Designing a minibinder against a STAS domain protein

The target is a STAS domain-containing protein from Herbidospora.

Target sequence: MQLAVDITDIGQDTVIMSLVGELDMFTQPVVEATLIGLHARNVTRVVVAAAGLTFSDLGGLLTLCRADEELRGRGGGLTLAAPARQVLRVNGLLADEGLRVCRSVSEALGVRHARRSHRTHRA

Starting binder sequence: MVEEIVKELKKELEKLKKKVEKELKELGINAPLDPDIVVTPNGLIIVLVRFGGRLIVRNLSGSDSSEAVKELIDEIAKKLKEIIKELQ

Folding the sequences together gives this model.
Amino acid sequence: MQLAVDITDIGQDTVIMSLVGELDMFTQPVVEATLIGLHARNVTRVVVAAAGLTFSDLGGLLTLCRADEELRGRGGGLTLAAPARQVLRVNGLLADEGLRVCRSVSEALGVRHARRSHRTHRA
Amino acid sequence: MVEEIVKELKKELEKLKKKVEKELKELGINAPLDPDIVVTPNGLIIVLVRFGGRLIVRNLSGSDSSEAVKELIDEIAKKLKEIIKELQ
Repeated sequence: MQLAVDITDIGQDTVIMSLVGELDMFTQPVVEATLIGLHARNVTRVVVAAAGLTFSDLGGLLTLCRADEELRGRGGGLTLAAPARQVLRVNGLLADEGLRVCRSVSEALGVRHARRSHRTHRA
Repeated sequence: MVEEIVKELKKELEKLKKKVEKELKELGINAPLDPDIVVTPNGLIIVLVRFGGRLIVRNLSGSDSSEAVKELIDEIAKKLKEIIKELQ
């Protein structure tokens, strides 16, 4: 099965990454290759447009979670927009480690990273 | 074979690039079209096409046929047409 990925730039630090098809161990390298290119461009925010993503296994979601973790380390993050029910279910298995979910790309683009903690000021 | 698919993809992508560049010139759109191919160690063939602030990423394997190559090129062409409409 194939996975189609489309990137749309939203300014210099944000992209929409559209996923269509199935994300599994066979297609994970497609996402990985895409993410390497975004890292090289100093992208910090990724919105995954997931309306066309009909299936993901746990490994596929973990690949996106690792990208989210890396992006959060750079002050941004990765959000899953409009995922199908199957993808929502698999993401739910990750509990607190799962991806943030929004109902639409528009909602996801409005996400502020105000949840960043200022823990360094407790001394 | 992976080499055979990559060779056919390069040929078809070059043809697509020339066709699209001609259309862009007629429309007065000045945006570069940059196709690329990446082969993974496991033999997955990843096609990347950058155009107009957009990136199209698709894949094939060494076991795919010439028909699969042509279908992929048609899909990329359709996507490029959509992007061109958005630029107008």

Every structure and binding outcome described here is predicted by computation rather than measured.

1. What happens when the binder takes the mutations I46V+R54F? The pair is computed to be unfavorable, so the starting design remains the parent sequence, the one to beat. There, I46 on the binder's second strand rests against target P29 and V30, while R54 on its third strand touches and hydrogen-bonds to target T8. Valine has less reach and phenylalanine cannot make that bond, so either could be responsible, but the variant has no reliably predicted placement.

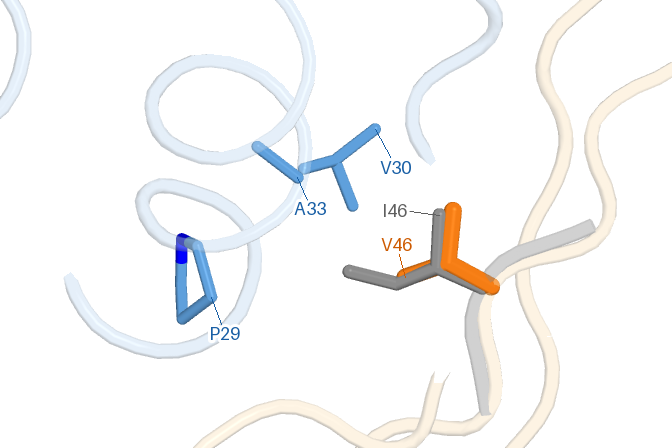
I46V overlaid on the parent's pose near target P29, V30 and A33, with the old side chain gray, the new one orange and the target's residues blue. Only one of the repeated predictions is pictured each time, with dashes for its possible hydrogen bonds; the text follows the consensus of the predictions, so the two can differ.

2. How does G53N, in a binder loop, compare? The calculation finds little difference, and the mutation is not kept. Asparagine preserves glycine's backbone hydrogen bond with target D9, adds another to that residue's backbone and lies against it. Binder R50 also gains a salt bridge to D9, yet these additions bring no clear predicted benefit.

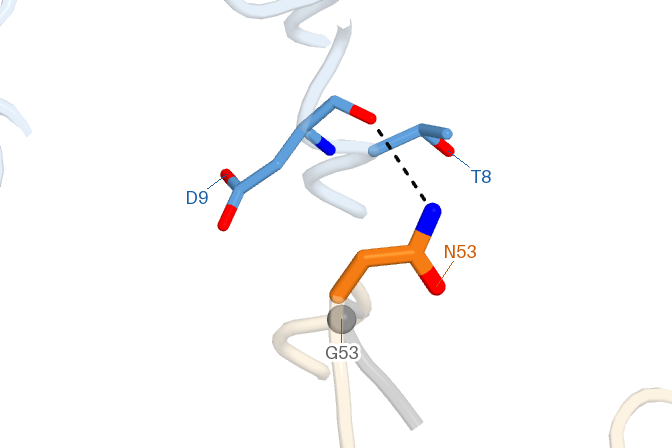
G53N beside target T8 and D9.

3. What about R54L+L60N, both on the binder's third strand? This step is expected to hurt and is discarded. Leucine cannot reproduce the arginine's hydrogen bond to target T8, while binder L60 has no consistent target contact and may matter to the fold instead. With the new complex uncertain, both explanations remain possible.

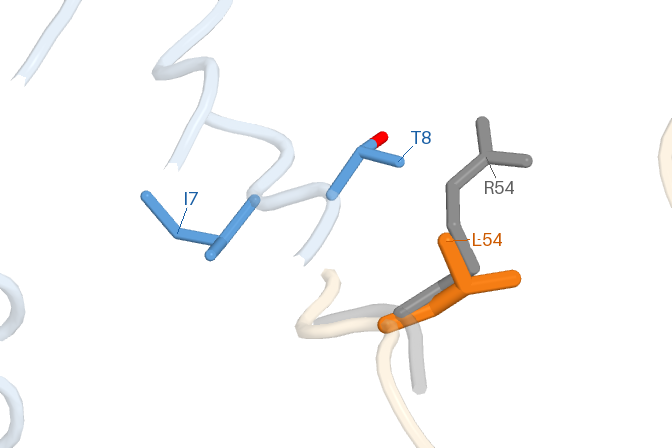
R54L beside target I7 and T8.

4. Where does L44R+G53P lead? It is disfavored by the calculation and dropped, with no dependable bound arrangement. Binder L44, on the second strand, lies against target F26 and P29, a nonpolar patch that may suit arginine poorly. Proline restricts the backbone and lacks an amide hydrogen, so it could also upset the loop's pairing with target D9.

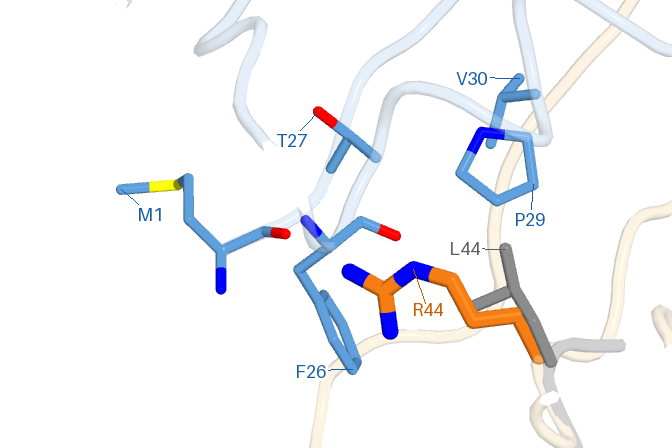
L44R overlaid on the parent's pose near target F26, P29 and V30.

5. What does L48F do on the binder's second strand? It is computed to be strongly favorable and enters the parent sequence. Leucine makes no lasting contact with the target, whereas phenylalanine reaches A33 on the target's helix. Alanine's small side chain plausibly leaves room that the ring fills, burying more nonpolar surface.

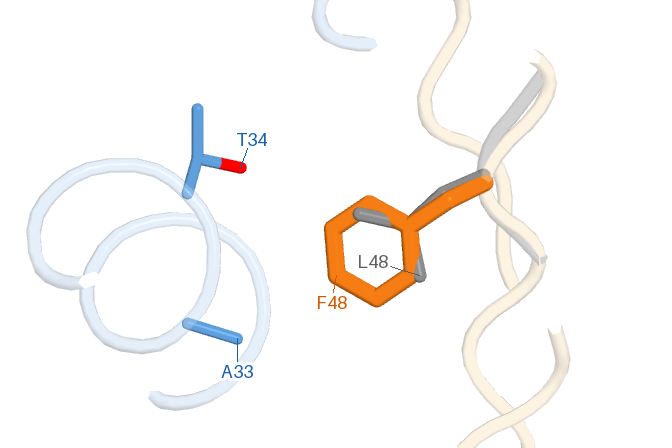
L48F beside target A33 and T34.

6. And K10E, a charge reversal in the binder's first helix? The calculation disfavors it, so lysine stays. Neither side chain consistently touches the target, yet binder L44 loses contact with target P29, and binder K79 with target D6. An indirect effect is possible, but the contacts do not show how it would arise.

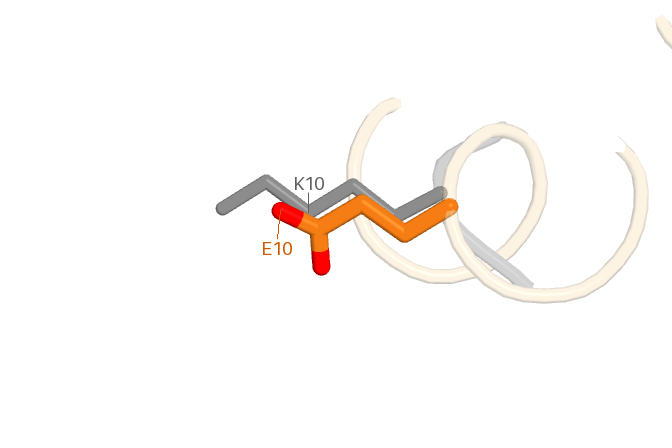
K10E, with no target residue near enough to draw.

7. Suppose the third strand takes two aromatic residues, R54Y+N59F? The result is computed to be about neutral, and the parent sequence stands. Tyrosine still touches target T8 but loses the hydrogen bond. Phenylalanine gives up asparagine's bond to the target's L3 backbone, keeps the contact with target V30 and settles against L3 and T27. Binder R50 also gains its salt bridge to target D9, so gains and losses may cancel.

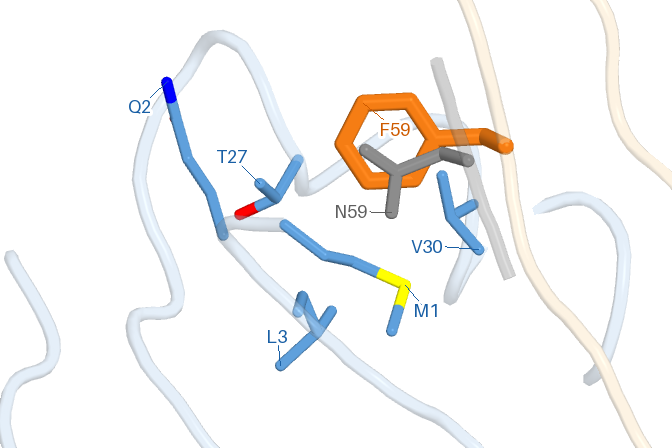
N59F among target L3, T27 and V30.

8. How does the binder fare with I46K+N59D? These mutations are expected to hurt badly and are rejected. Both original residues touch target V30, and binder N59 also bonds to the target's L3 backbone. The variant cannot be placed with confidence, but stripping water from charged groups beside a nonpolar valine would probably be costly.

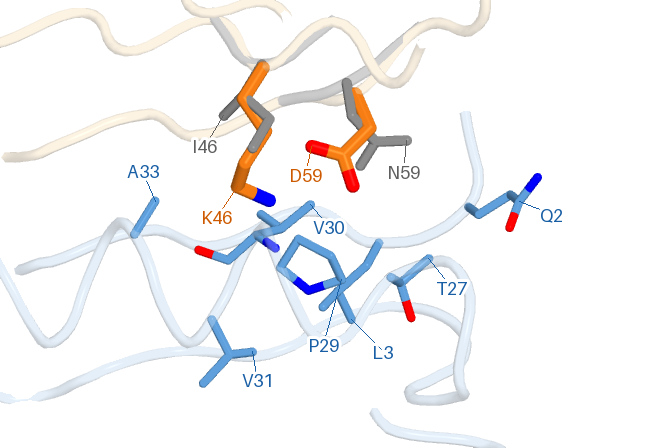
I46K+N59D overlaid on the parent's pose near target L3, P29 and V30.

9. What does G53N do now that the binder carries F48? Again the calculation is essentially indifferent, and glycine stays. As in step 2, the backbone pairing with target D9 persists, joined by an extra hydrogen bond, closer packing and the salt bridge from binder R50. Such polar contacts may only just repay the cost of displacing water.

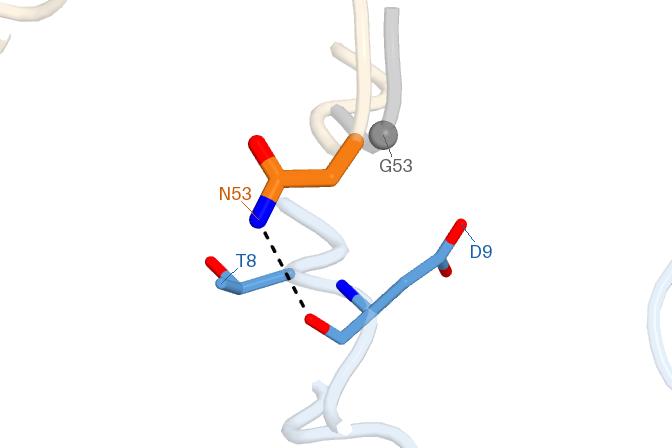
G53N next to target T8 and D9.

10. What follows from the uncharged pair I46Q+N59V? It is computed to be highly unfavorable and is set aside. Glutamine puts a polar group where isoleucine meets target V30, and valine's side chain cannot hydrogen-bond to the target's L3 backbone. Either could matter, and no trustworthy model of the complex emerges to distinguish them.

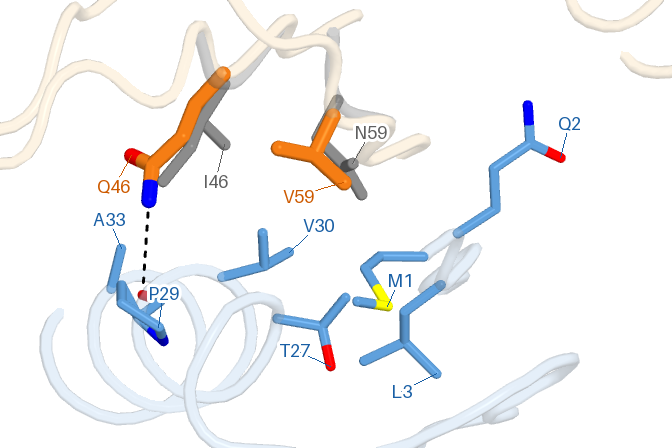
I46Q+N59V near target L3, P29 and V30.

11. What is the effect of V57M on the binder's third strand? The calculation strongly disfavors it, and valine is retained. Binder V57 sits against target V5 and pairs with it backbone to backbone, as neighboring strands do in a sheet. The mutant's placement is unresolved, but a compact, beta-branched residue probably supports this pairing better than long, flexible methionine.

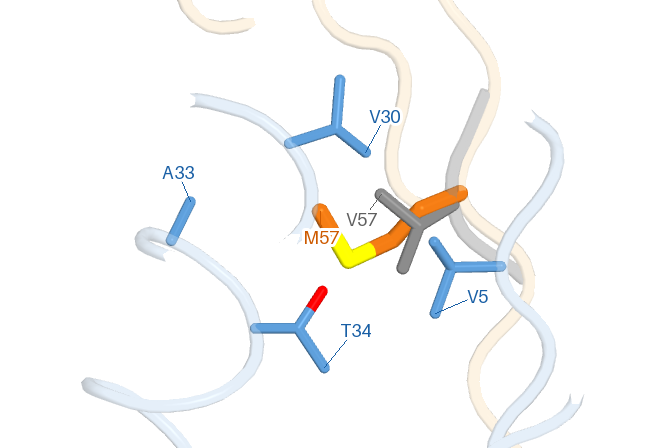
V57M near target V5, V30 and T34.

12. How about L55M+V57F along that same strand? This step is expected to hurt greatly and is not adopted. Binder L55 and V57 pair with and lean against target I7 and V5, respectively, and no convincing complex is predicted once they are replaced. Crowding at position 57 would agree with step 11, although the methionine's share is unknown.

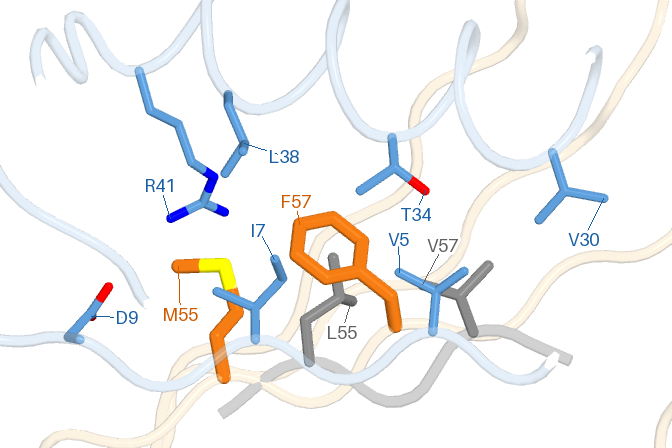
L55M+V57F near target V5, I7 and T34.

13. What if the only mutation is L55H? It is heavily disfavored by the calculation, so leucine stays. Histidine keeps both the backbone bond and the packing with target I7, and also touches target R41. The contacts alone do not explain the loss, though a polar ring may be a poor substitute for leucine against isoleucine.

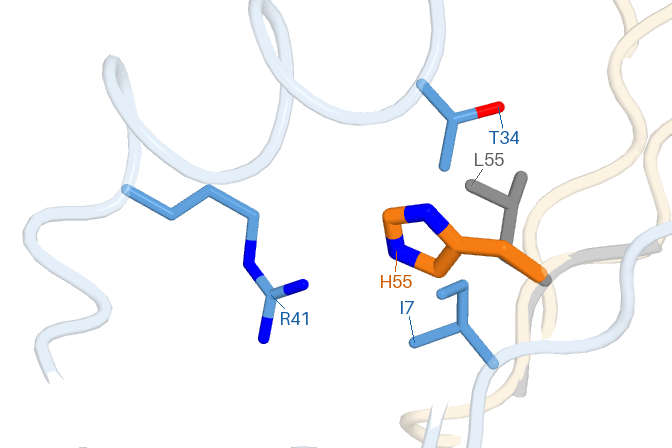
L55H beside target I7, T34 and R41.

14. What comes of R58V, further along the third strand? It is computed to be very unfavorable and goes no further. The parent's arginine touches target M1 and A4, hydrogen-bonds to the backbone of target V5 and forms a salt bridge with target D6. The variant's binding geometry is uncertain, but valine has neither the reach nor the charge to do the same work.

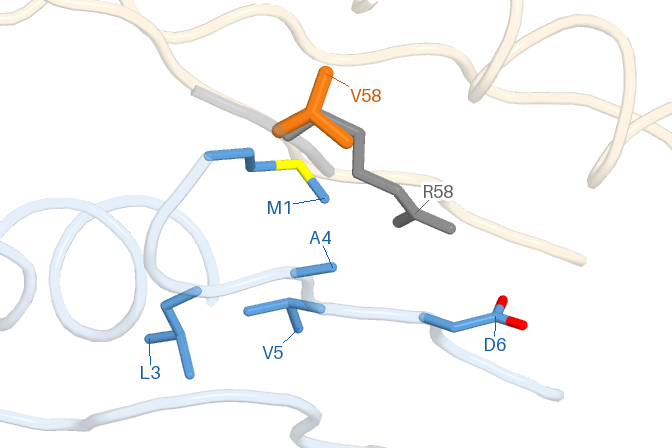
R58V near target M1, A4, V5 and D6.

15. How does N59Y fare alone? It is expected to help and joins the parent sequence. Tyrosine trades the hydrogen bond to the target's L3 backbone for packing against L3, while still touching target V30. Elsewhere, binder R50 gains the salt bridge to target D9, and binder I46 loses contact with V30. A ring seems to suit this nonpolar spot; the neutral result in step 7 could reflect its second mutation or phenylalanine's lack of a hydroxyl.

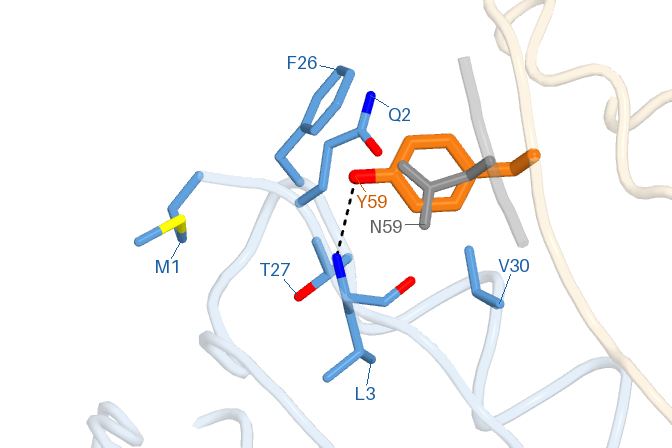
N59Y among target L3, T27 and V30.

16. What happens with V38Q+G53N? The pair is strongly favored by the calculation, and both mutations are carried forward. On the binder's first strand, V38 has no regular target contact, and glutamine only grazes target A33. Asparagine keeps the backbone pairing with target D9 and adds a hydrogen bond to its backbone, while binder I46 regains target V30. G53N was neutral in earlier parents, which suggests a role for Q38 or the combination, but these modest contact changes do not explain so large a gain.

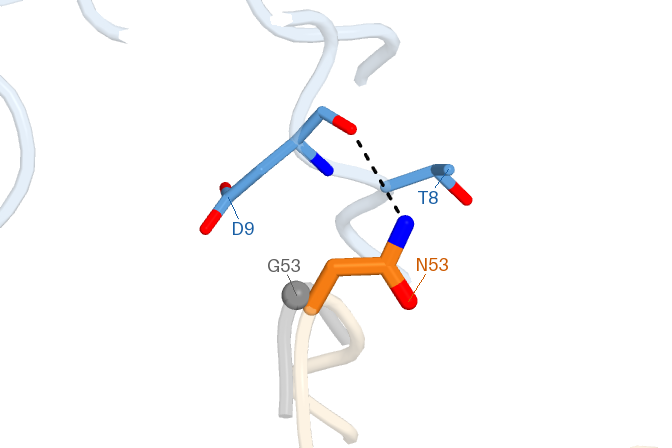
G53N alongside target T8 and D9.

17. What does L44M do on the binder's second strand? It is expected to make little difference, and leucine is kept. The side chain's contact shifts from target P29 to V30, apparently exchanging one nonpolar interaction for a comparable one.

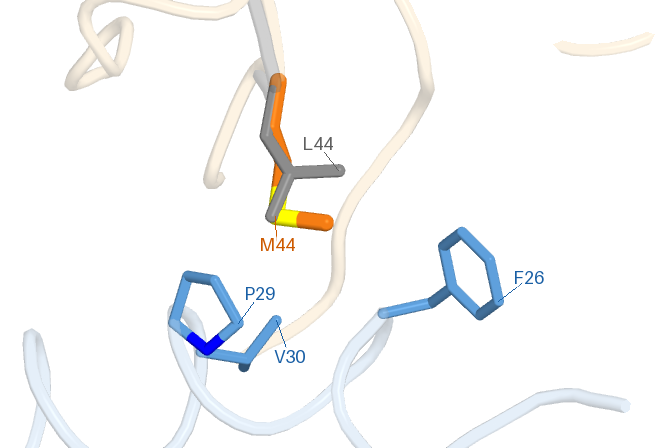
L44M near target F26, P29 and V30.

The best design carries V38Q+L48F+G53N+N59Y. Its interface is confidently modelled, and it is computed to be far more favorable than the start.

Final binder sequence: MVEEIVKELKKELEKLKKKVEKELKELGINAPLDPDIQVTPNGLIIVFVRFGNRLIVRYLSGSDSSEAVKELIDEIAKKLKEIIKELQ

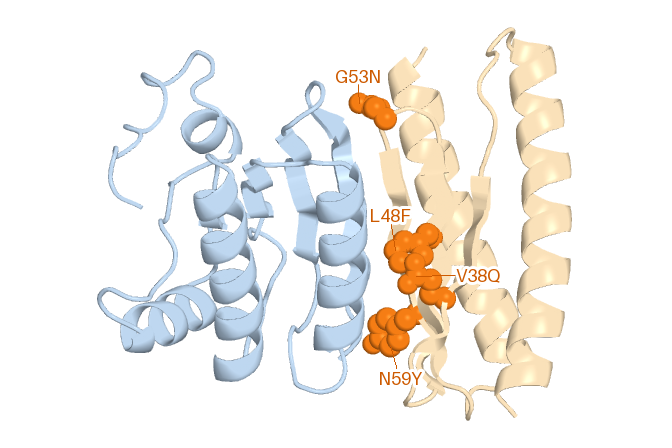
The final complex, with the target pale blue, the binder pale orange and the side chains that differ from the start as orange spheres.

What, then, does this target want? The predictions favor a binder that pairs with the target's strand, with binder positions 57, 55 and 53 bonding backbone to backbone with target V5, I7 and D9. They prefer compact valine at 57, leucine at 55 and arginine at 58 to meet target D6. Binder R54 and R50 add polar contacts with target T8 and D9, though neither is tested alone.

The predictions also favor nonpolar cover for the target's helix: phenylalanine at binder position 48 against A33, tyrosine at 59 against T27, V30 and nearby L3, and aliphatic residues at 44 and 46 against P29 and V30. Binder Q38 and N53 are favored as a pair. The calculations argue against enlarging binder V57, putting histidine at 55, trading R58 for a short nonpolar residue or reversing the charge of K10. Less certainly, since the evidence comes from paired mutations, they discourage charged or polar replacements at binder positions 44 and 46, aspartate or valine at 59, and proline at 53.